The target is a hemerythrin-like domain-containing protein from Brevibacillus, and the sequence used here may be only one domain of it. Proteins of this family are typically built around a bundle of four helices. Everything below, structures and binding effects alike, is computed rather than measured, and any of it could prove mistaken.

Target sequence: MPFGCSMGMTPEENALCAALTQLKTEHGPLVEKMVELQRLATQFVAADAIRKEELLTELQTNANAFIAELEPHSAKEEDVLFTMMAKYVGREAGPIAVMEYEHEQAKRFLNRFLEDGFPDYLQSAVEVLLQHFQKEEQVLFPMAQKLLNEEEKQELLEKIAPQHPERL

The site combines a greasy helical surface with a short loop. P95, V98 and M99 lie on one helix, V139, L140, P142, M143 and L147 on another, and the loop residues G90, E92, A93 and G94 run alongside. Two lysines, K135 and K146, add positive charge, while E12 sits nearby as an acidic neighbor.

The binder is an 83-residue minibinder.

Starting design: MSFEEKEYIRDAIYELLANGKSSESIAWQFLRAAVISALEKASDKDPSEIVKRIKLFLSLFLDLDDLSDDDKEAIKEFLRAFD

Computed backbone of the complex, before any changes:
Amino acid sequence: MPFGCSMGMTPEENALCAALTQLKTEHGPLVEKMVELQRLATQFVAADAIRKEELLTELQTNANAFIAELEPHSAKEEDVLFTMMAKYVGREAGPIAVMEYEHEQAKRFLNRFLEDGFPDYLQSAVEVLLQHFQKEEQVLFPMAQKLLNEEEKQELLEKIAPQHPERL
Amino acid sequence: MSFEEKEYIRDAIYELLANGKSSESIAWQFLRAAVISALEKASDKDPSEIVKRIKLFLSLFLDLDDLSDDDKEAIKEFLRAFD
Repeated sequence: MPFGCSMGMTPEENALCAALTQLKTEHGPLVEKMVELQRLATQFVAADAIRKEELLTELQTNANAFIAELEPHSAKEEDVLFTMMAKYVGREAGPIAVMEYEHEQAKRFLNRFLEDGFPDYLQSAVEVLLQHFQKEEQVLFPMAQKLLNEEEKQELLEKIAPQHPERL
Repeated sequence: MSFEEKEYIRDAIYELLANGKSSESIAWQFLRAAVISALEKASDKDPSEIVKRIKLFLSLFLDLDDLSDDDKEAIKEFLRAFD
């Protein structure tokens, strides 16, 4: 017998479809790269001038690799998932607007790090993105699971599939 | 929506946000940010449509497992006020 009112969901109804599971799973490697960026930034703060120059080069290289992996992930969210959800909850205001603002803020911090070389910008980007991923996993993806119908979930899966398979 | 209805909704949402027991949780922080975002941009749209979107978002938020019972009851009380 379900408990918690007629409006509650069972735990099984909160299970994510394949498409949302893929987006959540993509967070793992991105978080690993962010943890490494934080480690390098901490070493930078403590280093002498010669070591700081070496660490900055390494930070810039790792940040560019992170951005190259992050951009396809965030584009799938913005172009497909958020667009579909916006039909229900709006795009210019509300939960989707908050998520897109966080994408924009993280991109700004990353770009400022690449331009100015101050690791504080990189640390700020990582802080924004780690909380952003938590909001997606704890709130947004479960909401999407309930909001999207089966046709929309299938369309999401098809559109977030790898776009560049091996060459023919 | 009239000015008085908009102020009532804003006051009710402020009380909801102020009384949340899990103010440090990521879920509650996101709820607060999303609702404030919706209210700040309501002036350009049909107020009844904004209220419908907020109610939908709040009802979906109730289905999350990691909300405290106090937080769930506060959301339910808010939703009952706009039935």

It meets the target mainly through its second and third helices. Helix 2 supplies I26, F30, A33, A34, S37 and K41; helix 3 supplies R53, L56, F57, L60, F61 and D63, with L64 in the loop just after. F30 lies over P95, V98, M99, K135, V139 and L140, the broadest set of contacts in the design. This starting design is the first current lead, and each mutant is compared with whichever design holds that place at the time.

## Trial 1: Q29M

The change is on helix 2 of the binder, where Q29 has no steady contact with the target. A polar side chain gives way to a greasy one of similar length.

Q29M seems to leave affinity intact. M29 only grazes the target's Q131, and L56 loses its contact with Y88 elsewhere. A likely reason is that a hydrophobic side chain gains little where it finds no greasy partner. The starting design remains the current lead.

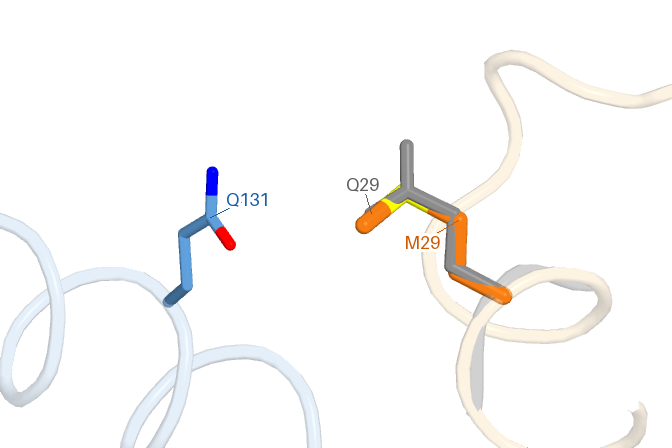
Q29M beside the target's Q131, with the old side chain in gray, the new one in orange and the target in blue. Dashes in these pictures mark polar contacts in a single prediction; the text goes by what most predictions agree on, which may be fewer bonds.

## Trial 2: F57Y

F57, on helix 3, rests against the target's P95 and M143. The change keeps the aromatic ring and adds a hydroxyl.

In the F57Y mutant, predicted recognition of the target is better. Y57 hydrogen-bonds to the backbone of V89 and A93 and lies against G94 and P95. The contact with M143 goes, as do some made by R53 and L56. The gain probably comes from the hydroxyl, which lets an aromatic residue also satisfy polar backbone in the loop. This mutant becomes the current lead.

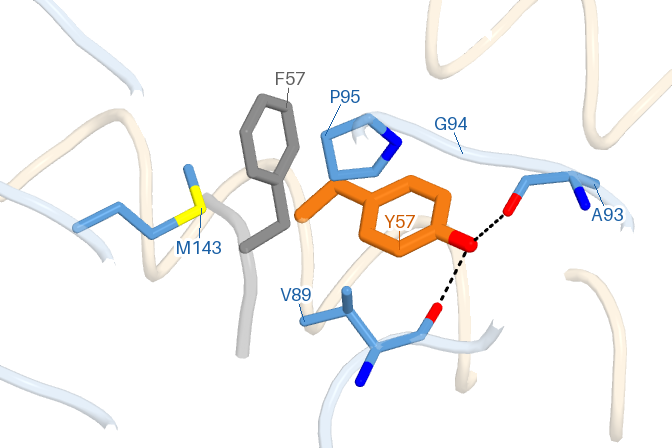
F57Y at the target's loop, with V89, A93, G94, P95 and M143 drawn.

## Trial 3: E24Q

E24 sits in a binder loop and has no steady contact with the target. The change removes its negative charge and keeps nearly the same size.

For the E24Q mutant, binding to the target probably persists unchanged. Q24 makes no steady contact either, so the side chain appears to sit too far out for its charge to matter much. The F57Y design stays the current lead.

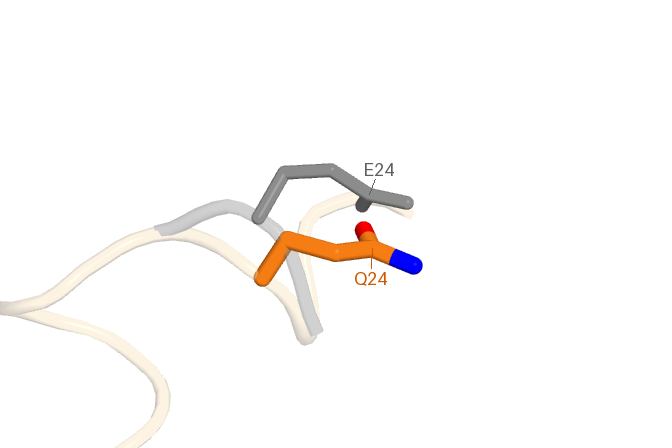
E24Q in its binder loop, with no target residue close enough to draw.

## Trial 4: K41A

K41, on helix 2, lies against A93 in the target's loop. The change cuts a long, charged side chain down to a methyl group.

K41A seems to leave affinity intact. A41 just brushes A93, and the hydrogen bond from Y57 to the A93 backbone is absent from this model. The lysine's contact was probably peripheral, since losing most of it costs nothing visible. The current lead does not change.

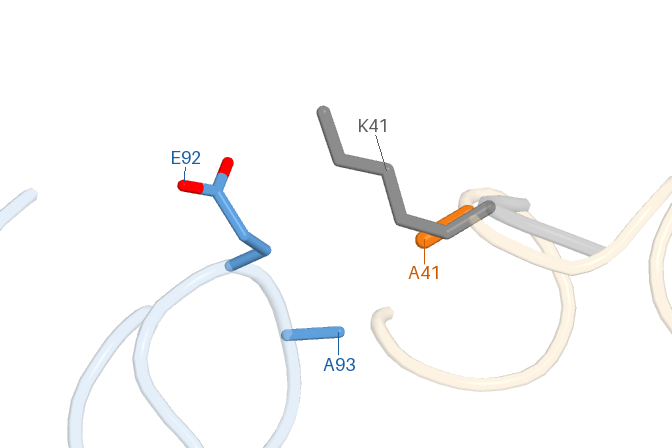
K41A near the target's E92 and A93.

## Trial 5: F30N

F30, on helix 2, covers P95, V98, M99, K135, V139 and L140 of the target. The change swaps its large aromatic ring for a small polar amide.

In the F30N mutant, predicted recognition of the target is far poorer. The model no longer settles on a reliable placement of the binder, so no new contacts can be read from it. The likely reason is that a short, polar side chain cannot fill or match such a broad greasy surface. The change is dropped.

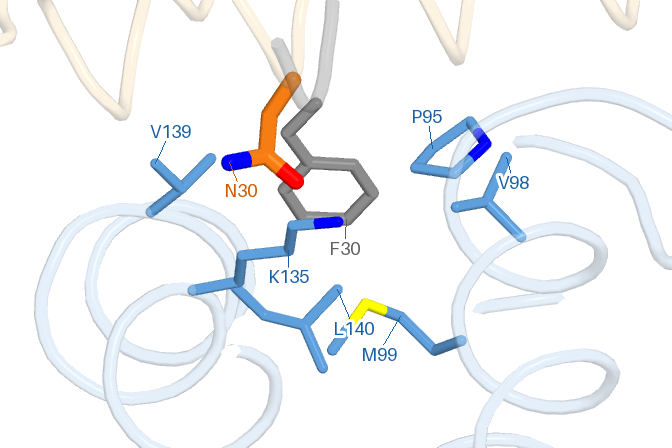
F30N over the target's P95, V98, M99, K135, V139 and L140.

## Trial 6: F61L

F61, on helix 3, contacts the target's V139 and M143. The change stays hydrophobic but gives up the aromatic ring for a smaller, branched side chain.

For the F61L mutant, binding to the target probably deteriorates. L61 has only a marginal contact with V139 and none listed with M143. L60 picks up K146 and L64 picks up P142, while Y57 loses its hydrogen bond to A93. The smaller side chain probably leaves part of the greasy surface uncovered, and the gains nearby do not make up for it. The current lead stands.

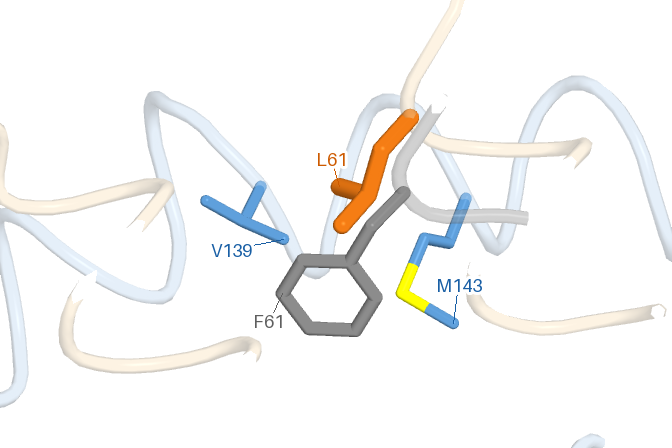
F61L facing the target's V139 and M143.

## Trial 7: D63E

D63 is near the end of helix 3, and in the current lead it is only marginally in touch with the target's K146. The change keeps the negative charge and lengthens the side chain.

D63E seems to leave affinity intact. E63 makes fuller contact with K146, as its extra length would allow. That added contact, probably at the rim of the interface, brings no visible benefit. The current lead is kept.

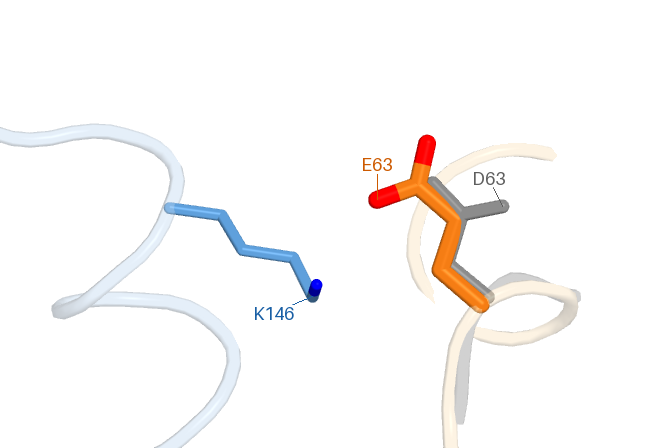
D63E beside the target's K146.

## Trial 8: D63Q

The same position is changed again, from the same D63 with its slight contact to K146. This time the side chain grows longer and loses its charge.

In the D63Q mutant, predicted recognition of the target is intact. Q63 lies against K146, and L64 gains a contact with P142. Since the charged and uncharged versions come out level, a negative charge here is probably not essential. The current lead is still the F57Y design.

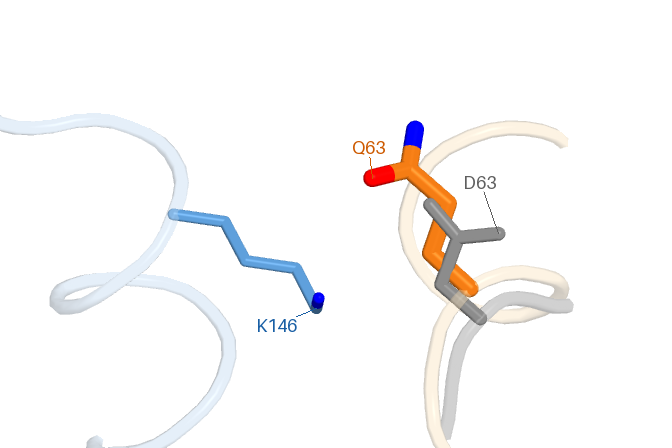
D63Q beside the target's K146.

## Trial 9: F30E

F30 again starts from its wide contact with P95, V98, M99, K135, V139 and L140. The change replaces the ring with a flexible, negatively charged side chain, and K135 of the target is close by.

For the F30E mutant, binding to the target probably deteriorates. E30 does form a salt bridge with K135 and still touches V139, but it loses P95, V98, M99 and L140 and comes near the like-charged E102. Y57 also loses its bond to A93, while L64 gains P142. One salt bridge probably cannot repay the lost greasy contact. The change is not carried forward.

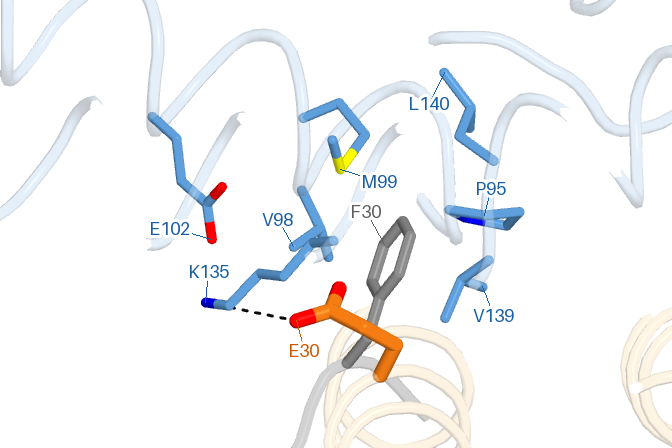
F30E among the target's P95, V98, M99, E102, K135, V139 and L140.

## Trial 10: D65M

D65 is in the loop after helix 3 and has no steady contact with the target. The change trades a charged side chain for a longer, greasy one.

D65M seems to leave affinity intact. M65 finds no steady contact either, and its neighbor L64 exchanges V139 for M143. A greasy side chain probably adds little when it does not settle against the target. The current lead remains in place.

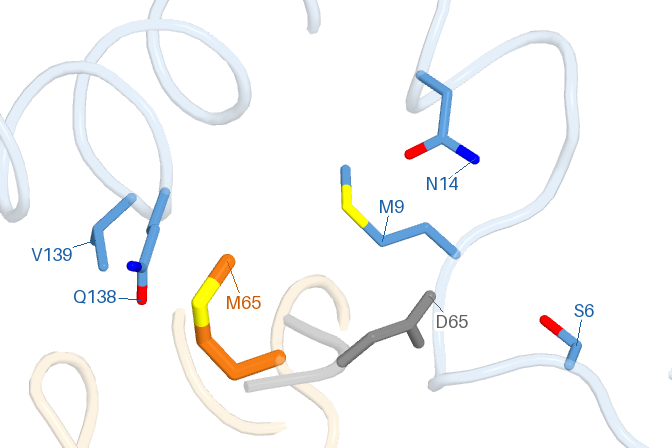
D65M in its loop, with the target's S6, M9, N14, Q138 and V139 drawn.

## Trial 11: F30Y

F30 is changed once more, from the same six contacts. Here the aromatic ring stays and a hydroxyl is added.

In the F30Y mutant, predicted recognition of the target is intact. Y30 keeps all six contacts and adds a hydrogen bond to the backbone of P95. Keeping the ring probably preserves what matters here, though the extra bond brings no visible gain. The current lead keeps its phenylalanine.

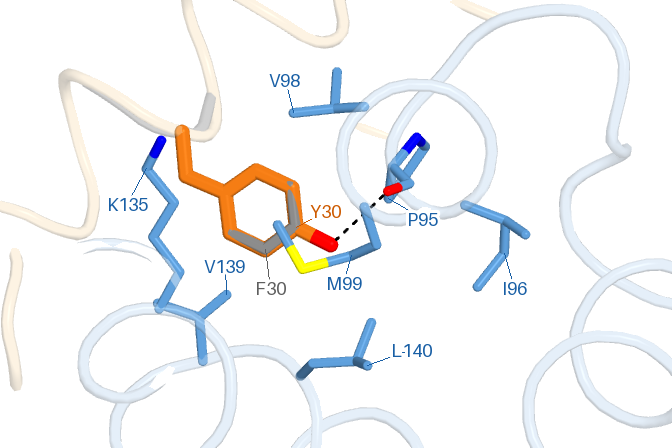
F30Y with the target's P95, I96, V98, M99, K135, V139 and L140.

## Trial 12: Q29E

In the current lead, Q29 has a faint contact with the target's Q131. The change adds a negative charge at almost the same size.

For the Q29E mutant, binding to the target probably persists unchanged. E29 has no steady contact. The position probably lies at the margin, since neither a greasy nor an acidic replacement shifts the outcome. The current lead carries on.

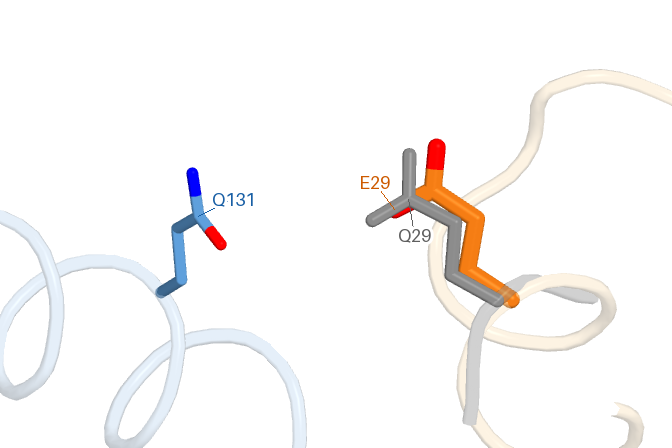
Q29E near the target's Q131.

## Trial 13: Y57K

Y57 hydrogen-bonds to the backbone of V89 and A93 and lies against G94 and P95. The change puts a long, positively charged chain in place of the ring.

Y57K seems to diminish affinity severely. The model gives no dependable placement of the binder, so its contacts cannot be interpreted. Lysine can still form hydrogen bonds but has no aromatic ring, which suggests that polarity alone is not enough here. Y57 stays.

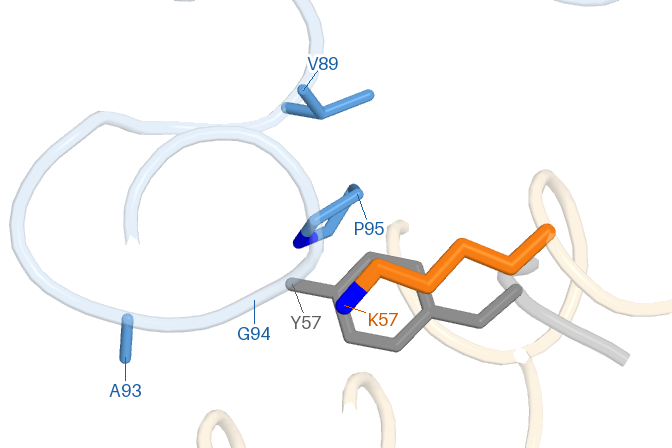
Y57K at the target's V89, A93, G94 and P95.

## Trial 14: L64M

L64, in the loop after helix 3, lies against the target's V139. The change keeps a hydrophobic side chain but makes it unbranched and more flexible.

In the L64M mutant, predicted recognition of the target is better. M64 contacts V139 just as L64 did, so the listed contacts do not explain the gain. Methionine's flexibility may help it fit, but that is only a guess. The mutant, carrying both F57Y and L64M, becomes the current lead.

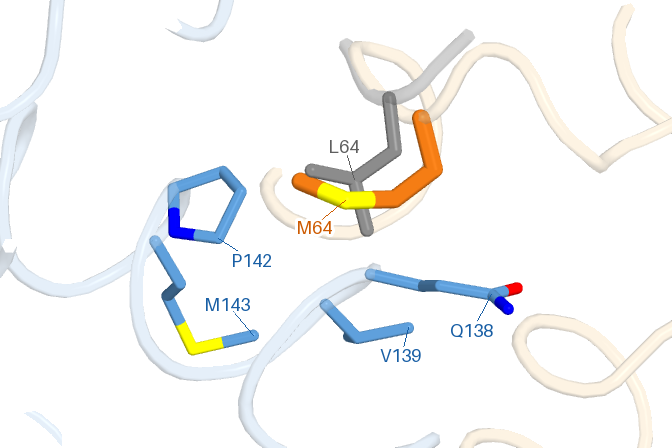
L64M near the target's Q138, V139, P142 and M143.

## Trial 15: D66S

D66, in the same loop, has a slight contact with the target's Q138. The change makes the side chain smaller and removes its charge.

For the D66S mutant, binding to the target probably persists unchanged. S66 hydrogen-bonds to the backbone of Q138 and sits more firmly against it, and M64 gains M143. Even so, one more polar contact in this loop seems to add little overall. The current lead is unchanged.

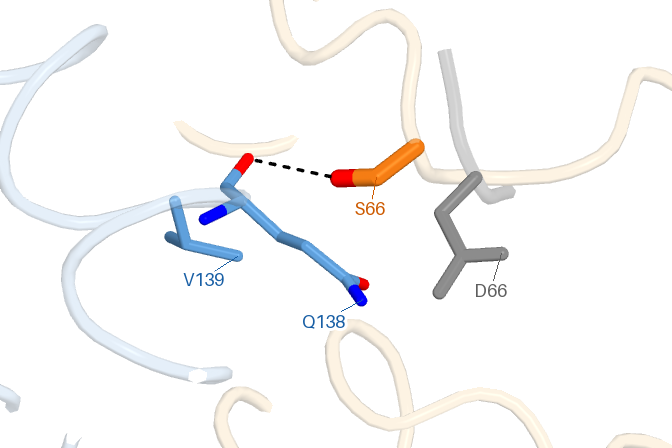
D66S beside the target's Q138 and V139.

## Trial 16: A34S

A34, on helix 2, sits against the target's G94 and P95. The change adds a single hydroxyl.

A34S seems to leave affinity intact. S34 keeps both contacts and gains no listed hydrogen bond. The two side chains are close in size, which probably explains why the fit survives. The current lead retains its alanine.

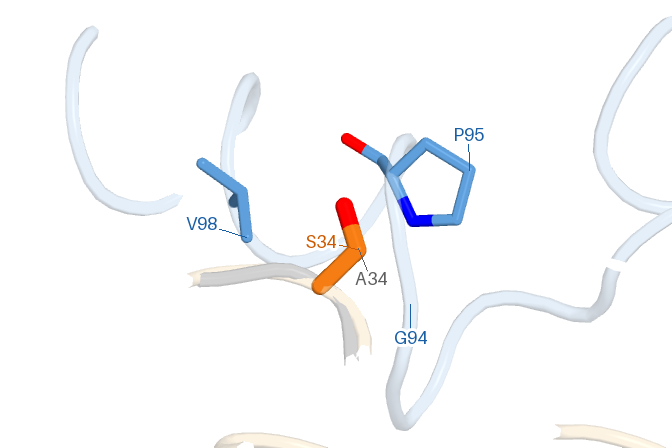
A34S against the target's G94, P95 and V98.

## Trial 17: A33Q

A33, also on helix 2, lies against the target's V98. The change introduces a much longer, polar side chain.

In the A33Q mutant, predicted recognition of the target is intact. Q33 keeps the contact with V98 and adds a hydrogen bond to K135. That bond probably forms at an edge with room for the longer chain, but it brings no visible advantage. The change is not adopted.

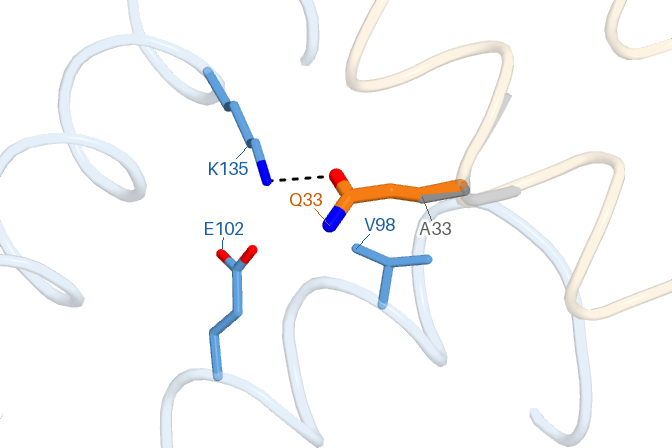
A33Q near the target's V98, E102 and K135.

## The best design

The best design overall is the starting sequence with F57Y and L64M, and it is predicted to bind far better than the start.

Final design: MSFEEKEYIRDAIYELLANGKSSESIAWQFLRAAVISALEKASDKDPSEIVKRIKLYLSLFLDMDDLSDDDKEAIKEFLRAFD

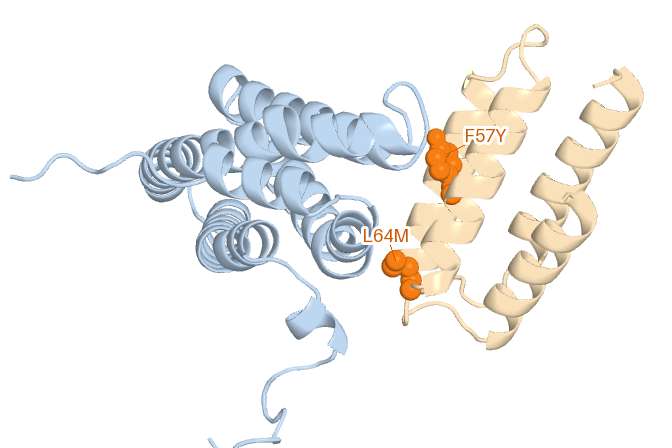
The whole complex, with the target in pale blue, the binder in pale orange and the changed side chains at positions 57 and 64 as orange spheres.

## What this target wants from a binder

The predictions favor a broad aromatic side chain at position 30, set over P95, V98, M99, K135, V139 and L140. Phenylalanine and tyrosine do equally well, while asparagine and glutamate both lose ground. A salt bridge to K135 is no substitute for greasy coverage.

Position 57 favors an aromatic ring that also carries a polar group. Tyrosine outdoes phenylalanine beside the loop from V89 to P95, and lysine fails badly. The hydrogen bond to A93 should not be overvalued, since K41A loses it without visible cost.

Position 61 favors phenylalanine over leucine against V139 and M143. Position 64 favors methionine over leucine, for reasons the contacts leave open.

The rim is more forgiving. Near K146, position 63 accepts aspartate, glutamate or glutamine, and the changes tried at 24, 29, 33, 34, 41, 65 and 66 make little difference. New contacts there, even hydrogen bonds, are weak grounds for expecting tighter binding.

I26, S37, R53, L56 and L60 also touch the target in the final model, but none was varied, so their importance remains open. For the next design, the predictions favor keeping the aromatic residues at 30, 57 and 61, and avoiding small, charged or purely polar replacements at 30 and the loss of the ring at 57.